Nanobody variants against an anti-anti-sigma factor

A serine at the start of a helix stands out in this site on the target, an anti-anti-sigma factor from Micromonosporaceae, offering a hydrogen-bonding partner beside a largely hydrophobic patch. All structures and binding effects described here were inferred by computation, and none was observed experimentally.

Target sequence: MDQGGSAPVFAASAQLDGDHLHVVVHGEVDMATADTMLQTALREPAQRLTLDLRTVSFFDSAAIHAVVQLARRFPGTLTVLPSRQVRRVLEIAGLAGQDWLDRG

Starting nanobody: AVQLQASGGGFVQPGGSLRLSCAASGFTGLIFVTGWFRQAPGKEREFVSAILSFSGKTYYADSVKGRFTISRDNSKNTVYLQMNSLRAEDTATYYCAATTNVGSLDAEDYDYWGQGTQVTVSS

Residues are numbered sequentially along each chain, without an antibody scheme. In the starting design, the first baseline, the backbone of binder T100 in CDR3 hydrogen-bonded to that serine, target S61. Binder L30 in CDR1 lay against target S61 and H65, and binder F54 in CDR2 covered target S61, I64 and H65. Binder F32 reached from target I64 to I92 and A93 on a second helix. There, binder L52 rested on target A93, and binder V102 met target V89 and I92, along with the loop residue D60. Binder S55 hydrogen-bonded to the backbone of target A93 and touched G94 and L95.

1. The edit G103->F, in CDR3, made the nanobody far less likely to bind, by the model. The glycine had only grazed target I92, and with phenylalanine there the complex could not be placed reliably. Glycine fits tight spaces and allows unusual backbone angles, so the ring may have lacked room or distorted the loop. The baseline was unchanged.

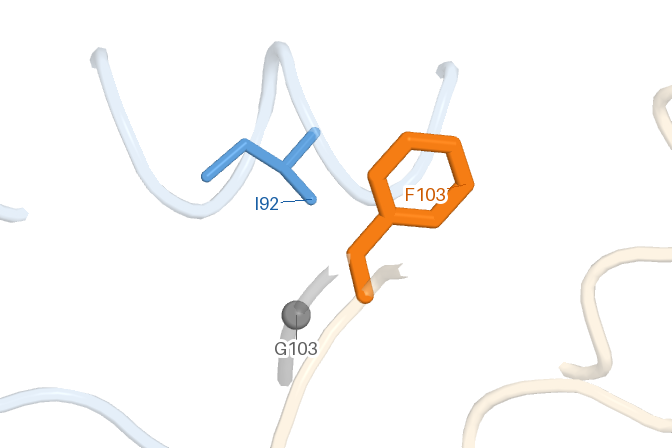
G103->F laid onto the baseline pose, with the old residue in gray, the new side chain in orange and target I92 in blue. Throughout, dashed lines are the polar contacts of just the one model drawn; the text counts only contacts that most of the models share.

2. With L30->V, in CDR1, computed binding went up. Valine kept the leucine's contacts with target S61 and H65, and its backbone added a hydrogen bond to S61. The shorter side chain may have let the loop settle closer to the helix while still offering it a nonpolar surface. This variant became the baseline.

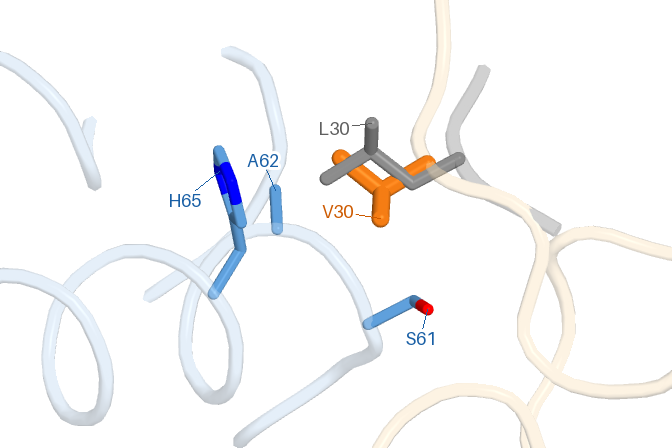
L30->V beside target S61, A62 and H65.

3. S55->N, in CDR2, sent computed binding sharply down. In the baseline, the serine hydrogen-bonded to the backbone of target A93 and sat against G94, whereas the variant had no dependable bound arrangement. Asparagine can also form hydrogen bonds, but its longer side chain probably did not suit so close an approach to the target backbone. S55 stayed.

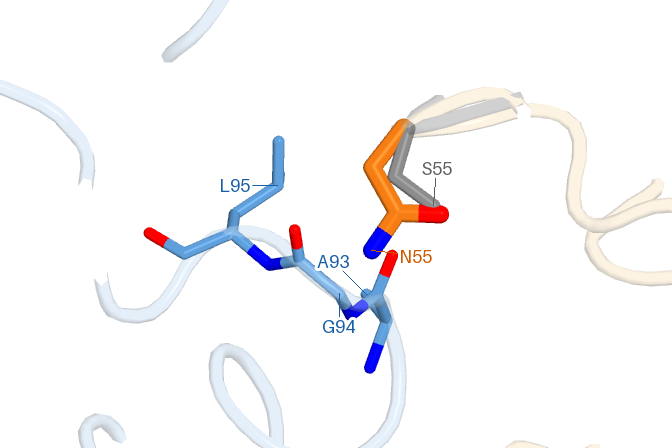
S55->N overlaid on the baseline pose, with target A93, G94 and L95.

4. After L52->F, in CDR2, the model rated the design much less likely to bind. Leucine had rested against target A93, and no trustworthy pose emerged with phenylalanine. Both side chains are hydrophobic, which suggested that shape mattered: a rigid, flat ring may not fit where a branched chain met the alanine's methyl group. The edit was dropped.

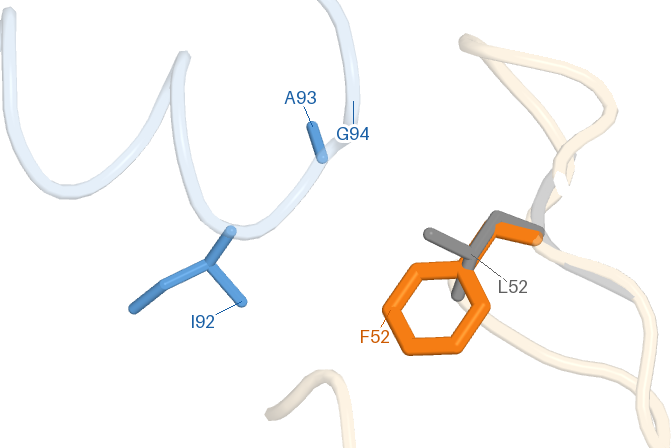
L52->F placed on the baseline pose near target I92, A93 and G94.

5. This round tried V102->Y in CDR3, and computed binding fell steeply. Valine had made nonpolar contact with target V89 and I92, while the tyrosine variant could not be positioned with confidence. A compact aliphatic side chain suits those neighbours, and the much larger phenol ring may have crowded them. The baseline kept V102.

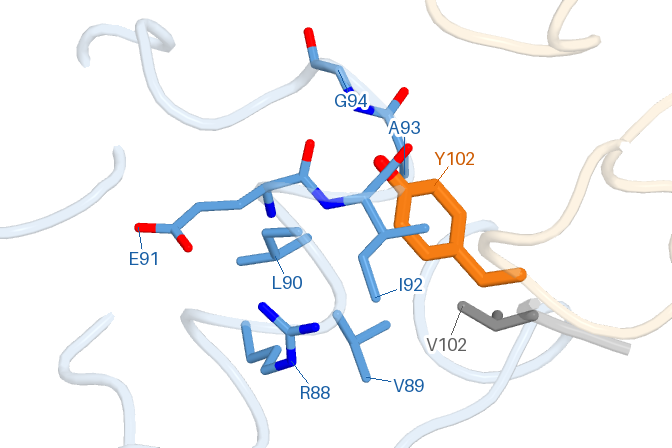
V102->Y superimposed on the baseline pose, with the target stretch from R88 to G94, including V89 and I92.

6. L52->Q left the nanobody far less likely to bind, by the model. The leucine's contact with target A93 had no counterpart to examine, because the variant's placement was uncertain. Glutamine is close to leucine in size but ends in an amide, which would probably gain little from shedding water to face an alanine. L52 was retained.

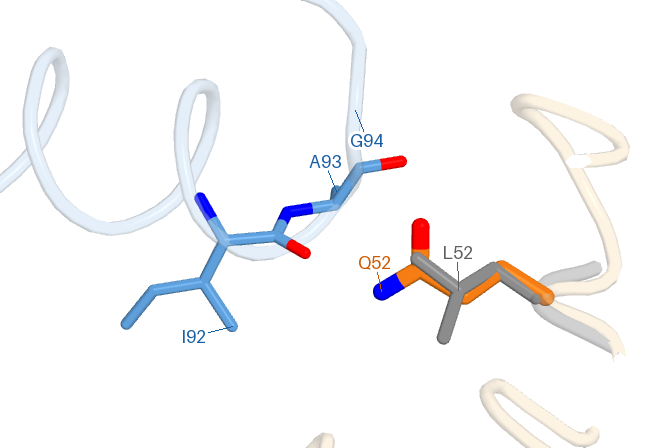
L52->Q laid onto the baseline pose beside target I92, A93 and G94.

7. With S55->K, computed binding dropped a long way. No reliable complex was predicted, so nothing showed whether lysine could replace the serine's hydrogen bond to target A93 or its contact with G94. Taken with round 3, the result suggested that polarity alone was insufficient and that the short reach of serine mattered. The baseline stood.

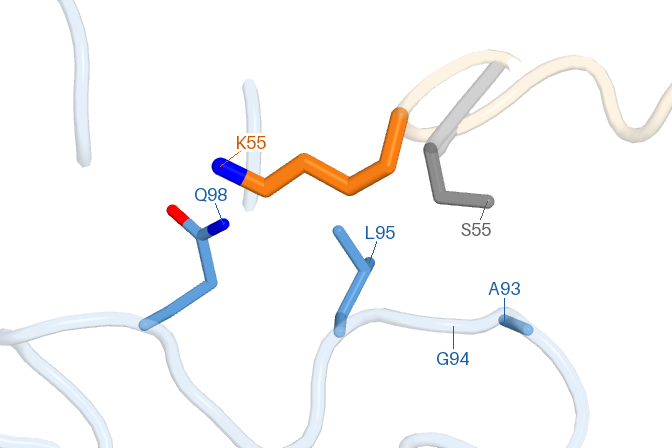
S55->K overlaid on the baseline pose, with target A93, G94, L95 and Q98.

8. G103->M made binding much less likely, by the model. Where glycine had just brushed target I92, methionine gave no well-defined binding mode. A flexible hydrophobic chain can often adapt to an isoleucine, yet it fared like the ring in round 1. The position seemed to need either the small size or the backbone freedom of glycine, which stayed.

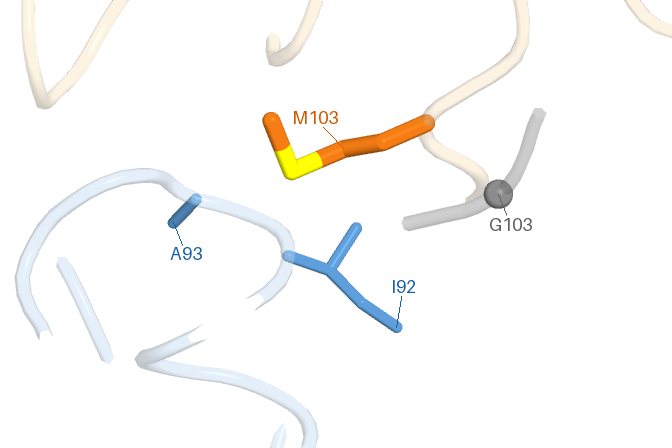
G103->M placed on the baseline pose near target I92 and A93.

9. G29->P, in CDR1, brought computed binding down. Glycine had lightly touched target M31, while proline lay against H65. Elsewhere, binder F27 gained contact with target M31, binder V30 exchanged target H65 for A62, and binder V102 lost target V89. Proline restricts the backbone and may have shifted how the nanobody sat, with the new contacts failing to repay the lost ones. The edit was not kept.

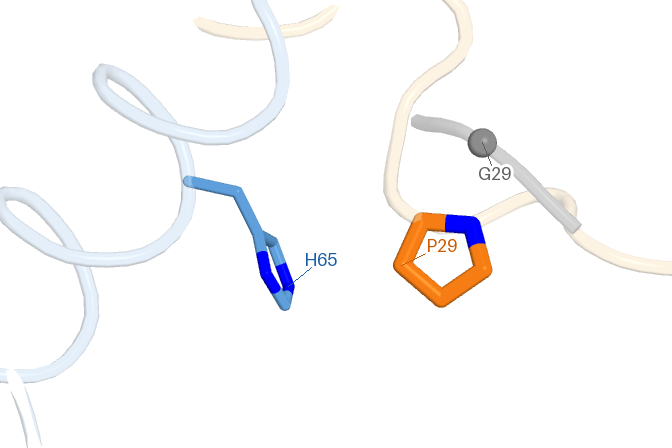
G29->P and target H65, with the old binder laid onto the new pose.

10. After V30->S, the design was less likely to bind, by the model. Serine preserved both the backbone hydrogen bond and the packing with target S61, but it hydrogen-bonded to H65 where valine had packed against it. Nonpolar contact with the histidine was apparently worth more than a polar bond that must compete with water. V30 remained in the baseline.

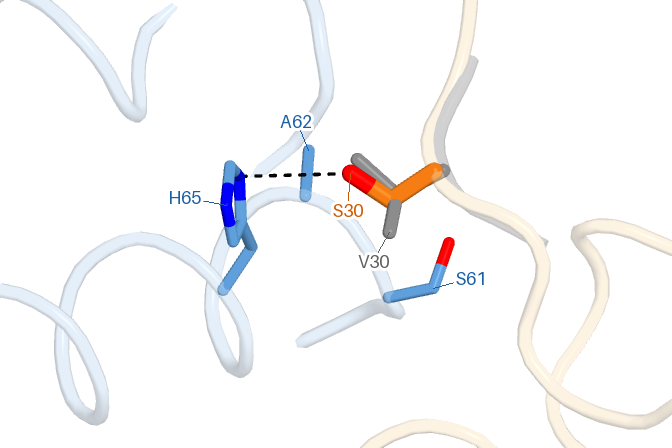
V30->S with target S61, A62 and H65.

11. L52->W drove computed binding far down. The leucine had fitted against target A93, but the tryptophan variant yielded no credible bound structure. As with phenylalanine in round 4, a broad aromatic side chain probably could not occupy the leucine's space without disturbing its surroundings. The baseline did not change.

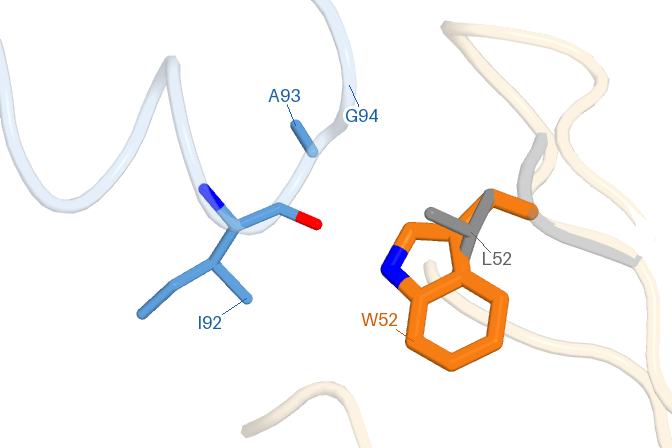
L52->W superimposed on the baseline pose beside target I92, A93 and G94.

12. With G29->W, the model found the nanobody far less likely to bind. Glycine had made only glancing contact with target M31, too little to explain so large a loss, and the variant had no reliable pose. Since proline had also done worse here, the CDR1 loop may have depended on a small, flexible residue. G29 was kept.

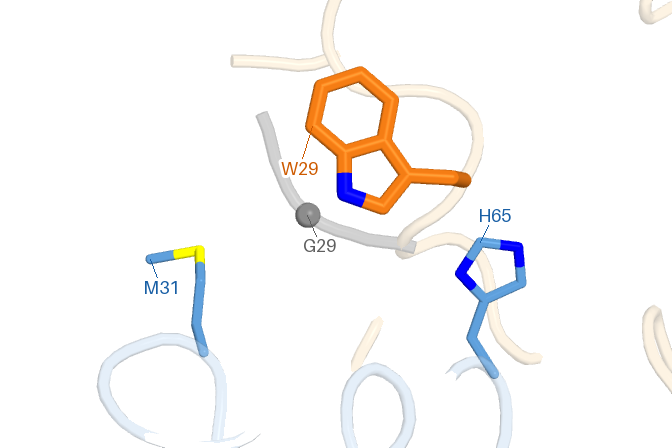
G29->W laid onto the baseline pose, with target M31 and H65.

13. V102->R produced a large fall in computed binding. Valine had nestled against target V89 and I92, and with arginine the model could not settle on a complex. A long, charged side chain is a poor match for those aliphatic residues. Together with round 5, this pointed to a need for something compact and nonpolar, and V102 stayed.

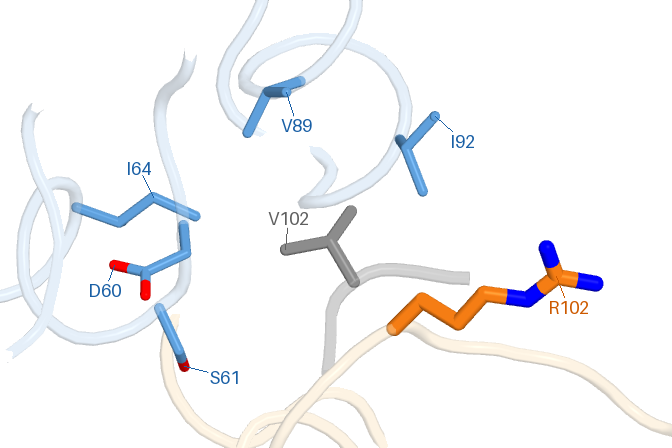
V102->R overlaid on the baseline pose among target D60, S61, I64, V89 and I92.

14. V33->A, in CDR1, made the design more likely to bind, by the model. Neither residue kept up any contact with the target. However, the neighbouring binder F32 now packed against target I64, a contact present in the starting design but absent from the current baseline. Trimming the side chain may have helped the loop position that ring. The edit joined V30 in the baseline.

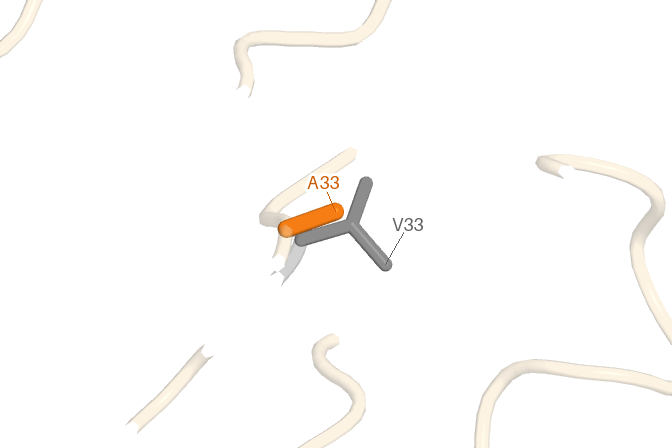
V33->A, with no target residue close enough to be drawn.

15. With N101->R, in CDR3, computed binding rose. Neither asparagine nor arginine engaged the target consistently, so the contacts did not explain the gain. The position lies between binder T100 and V102, and an effect on loop shape or long-range electrostatics was possible but unconfirmed. R101 was carried forward with V30 and A33.

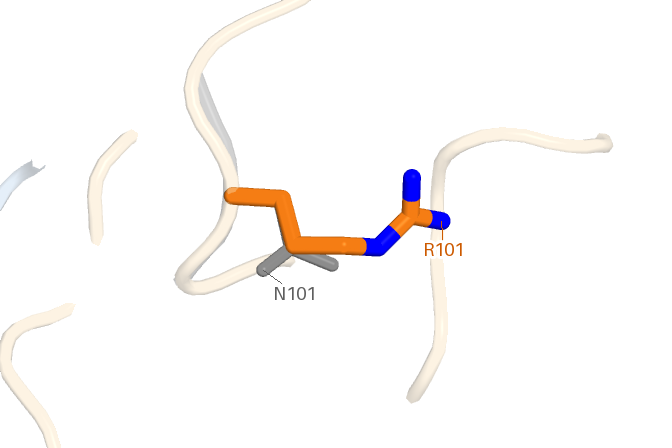
N101->R, with no target residue near enough to appear.

16. V30->S, now made alongside A33 and R101, lowered computed binding. Valine had been touching target S61, A62 and H65. Serine kept the packing and backbone hydrogen bond at S61 and formed a hydrogen bond to H65, but no longer packed against A62 or H65. Binder T100 also lost its backbone hydrogen bond to target S61. This agreed with round 10 in suggesting a preference for a nonpolar side chain, and V30 stayed.

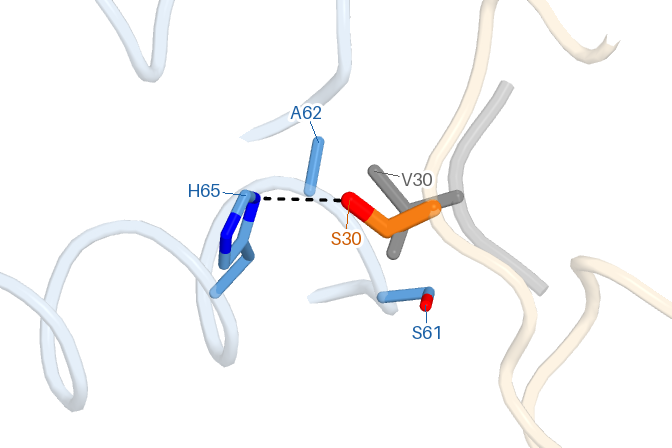
V30->S next to target S61, A62 and H65.

17. L52->V left the design far less likely to bind, by the model. Valine still touched target A93, as leucine had, so the contacts alone did not account for the drop. The shorter chain may have filled the space less well. With aromatic, polar and smaller replacements all faring badly, the particular length and shape of leucine seemed to matter. The edit was discarded.

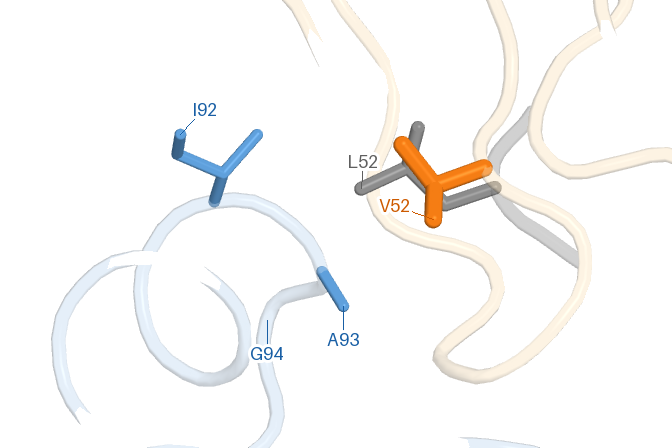
L52->V beside target I92, A93 and G94.

The best design overall was the baseline from round 15, carrying L30->V, V33->A and N101->R. By the model, it was far more likely to bind than the starting nanobody, although confidence in its predicted interface was moderate.

Final nanobody: AVQLQASGGGFVQPGGSLRLSCAASGFTGVIFATGWFRQAPGKEREFVSAILSFSGKTYYADSVKGRFTISRDNSKNTVYLQMNSLRAEDTATYYCAATTRVGSLDAEDYDYWGQGTQVTVSS

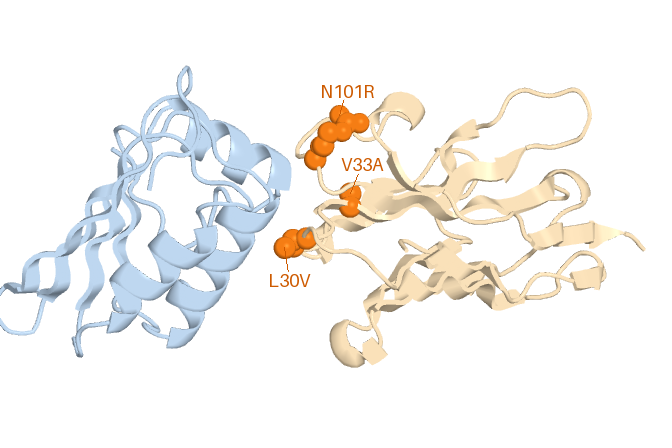
The whole final complex, with the target in pale blue, the binder in pale orange and the side chains that differ from the start as orange spheres.

For this target, the predictions favored close nonpolar packing across both helices, supported by hydrogen bonds involving backbone atoms. At target S61, A62 and H65, they favored valine at binder position 30 over the longer leucine or the polar serine, with the backbones of binder V30 and T100 bonding to S61. On the second helix, they favored leucine at binder position 52 against target A93, a compact hydrophobic residue at position 102 against target V89 and I92, and serine at position 55 to meet the backbone of target A93. Binder F32 and F54 supplied aromatic packing around target I64, though neither was varied.

Away from direct contact, the predictions preferred alanine at binder position 33 and arginine at 101, for less certain reasons. The changes to avoid, by the model, were replacing the glycines at binder positions 29 and 103, putting larger side chains at 55 or 102, and altering the shape or polarity of L52.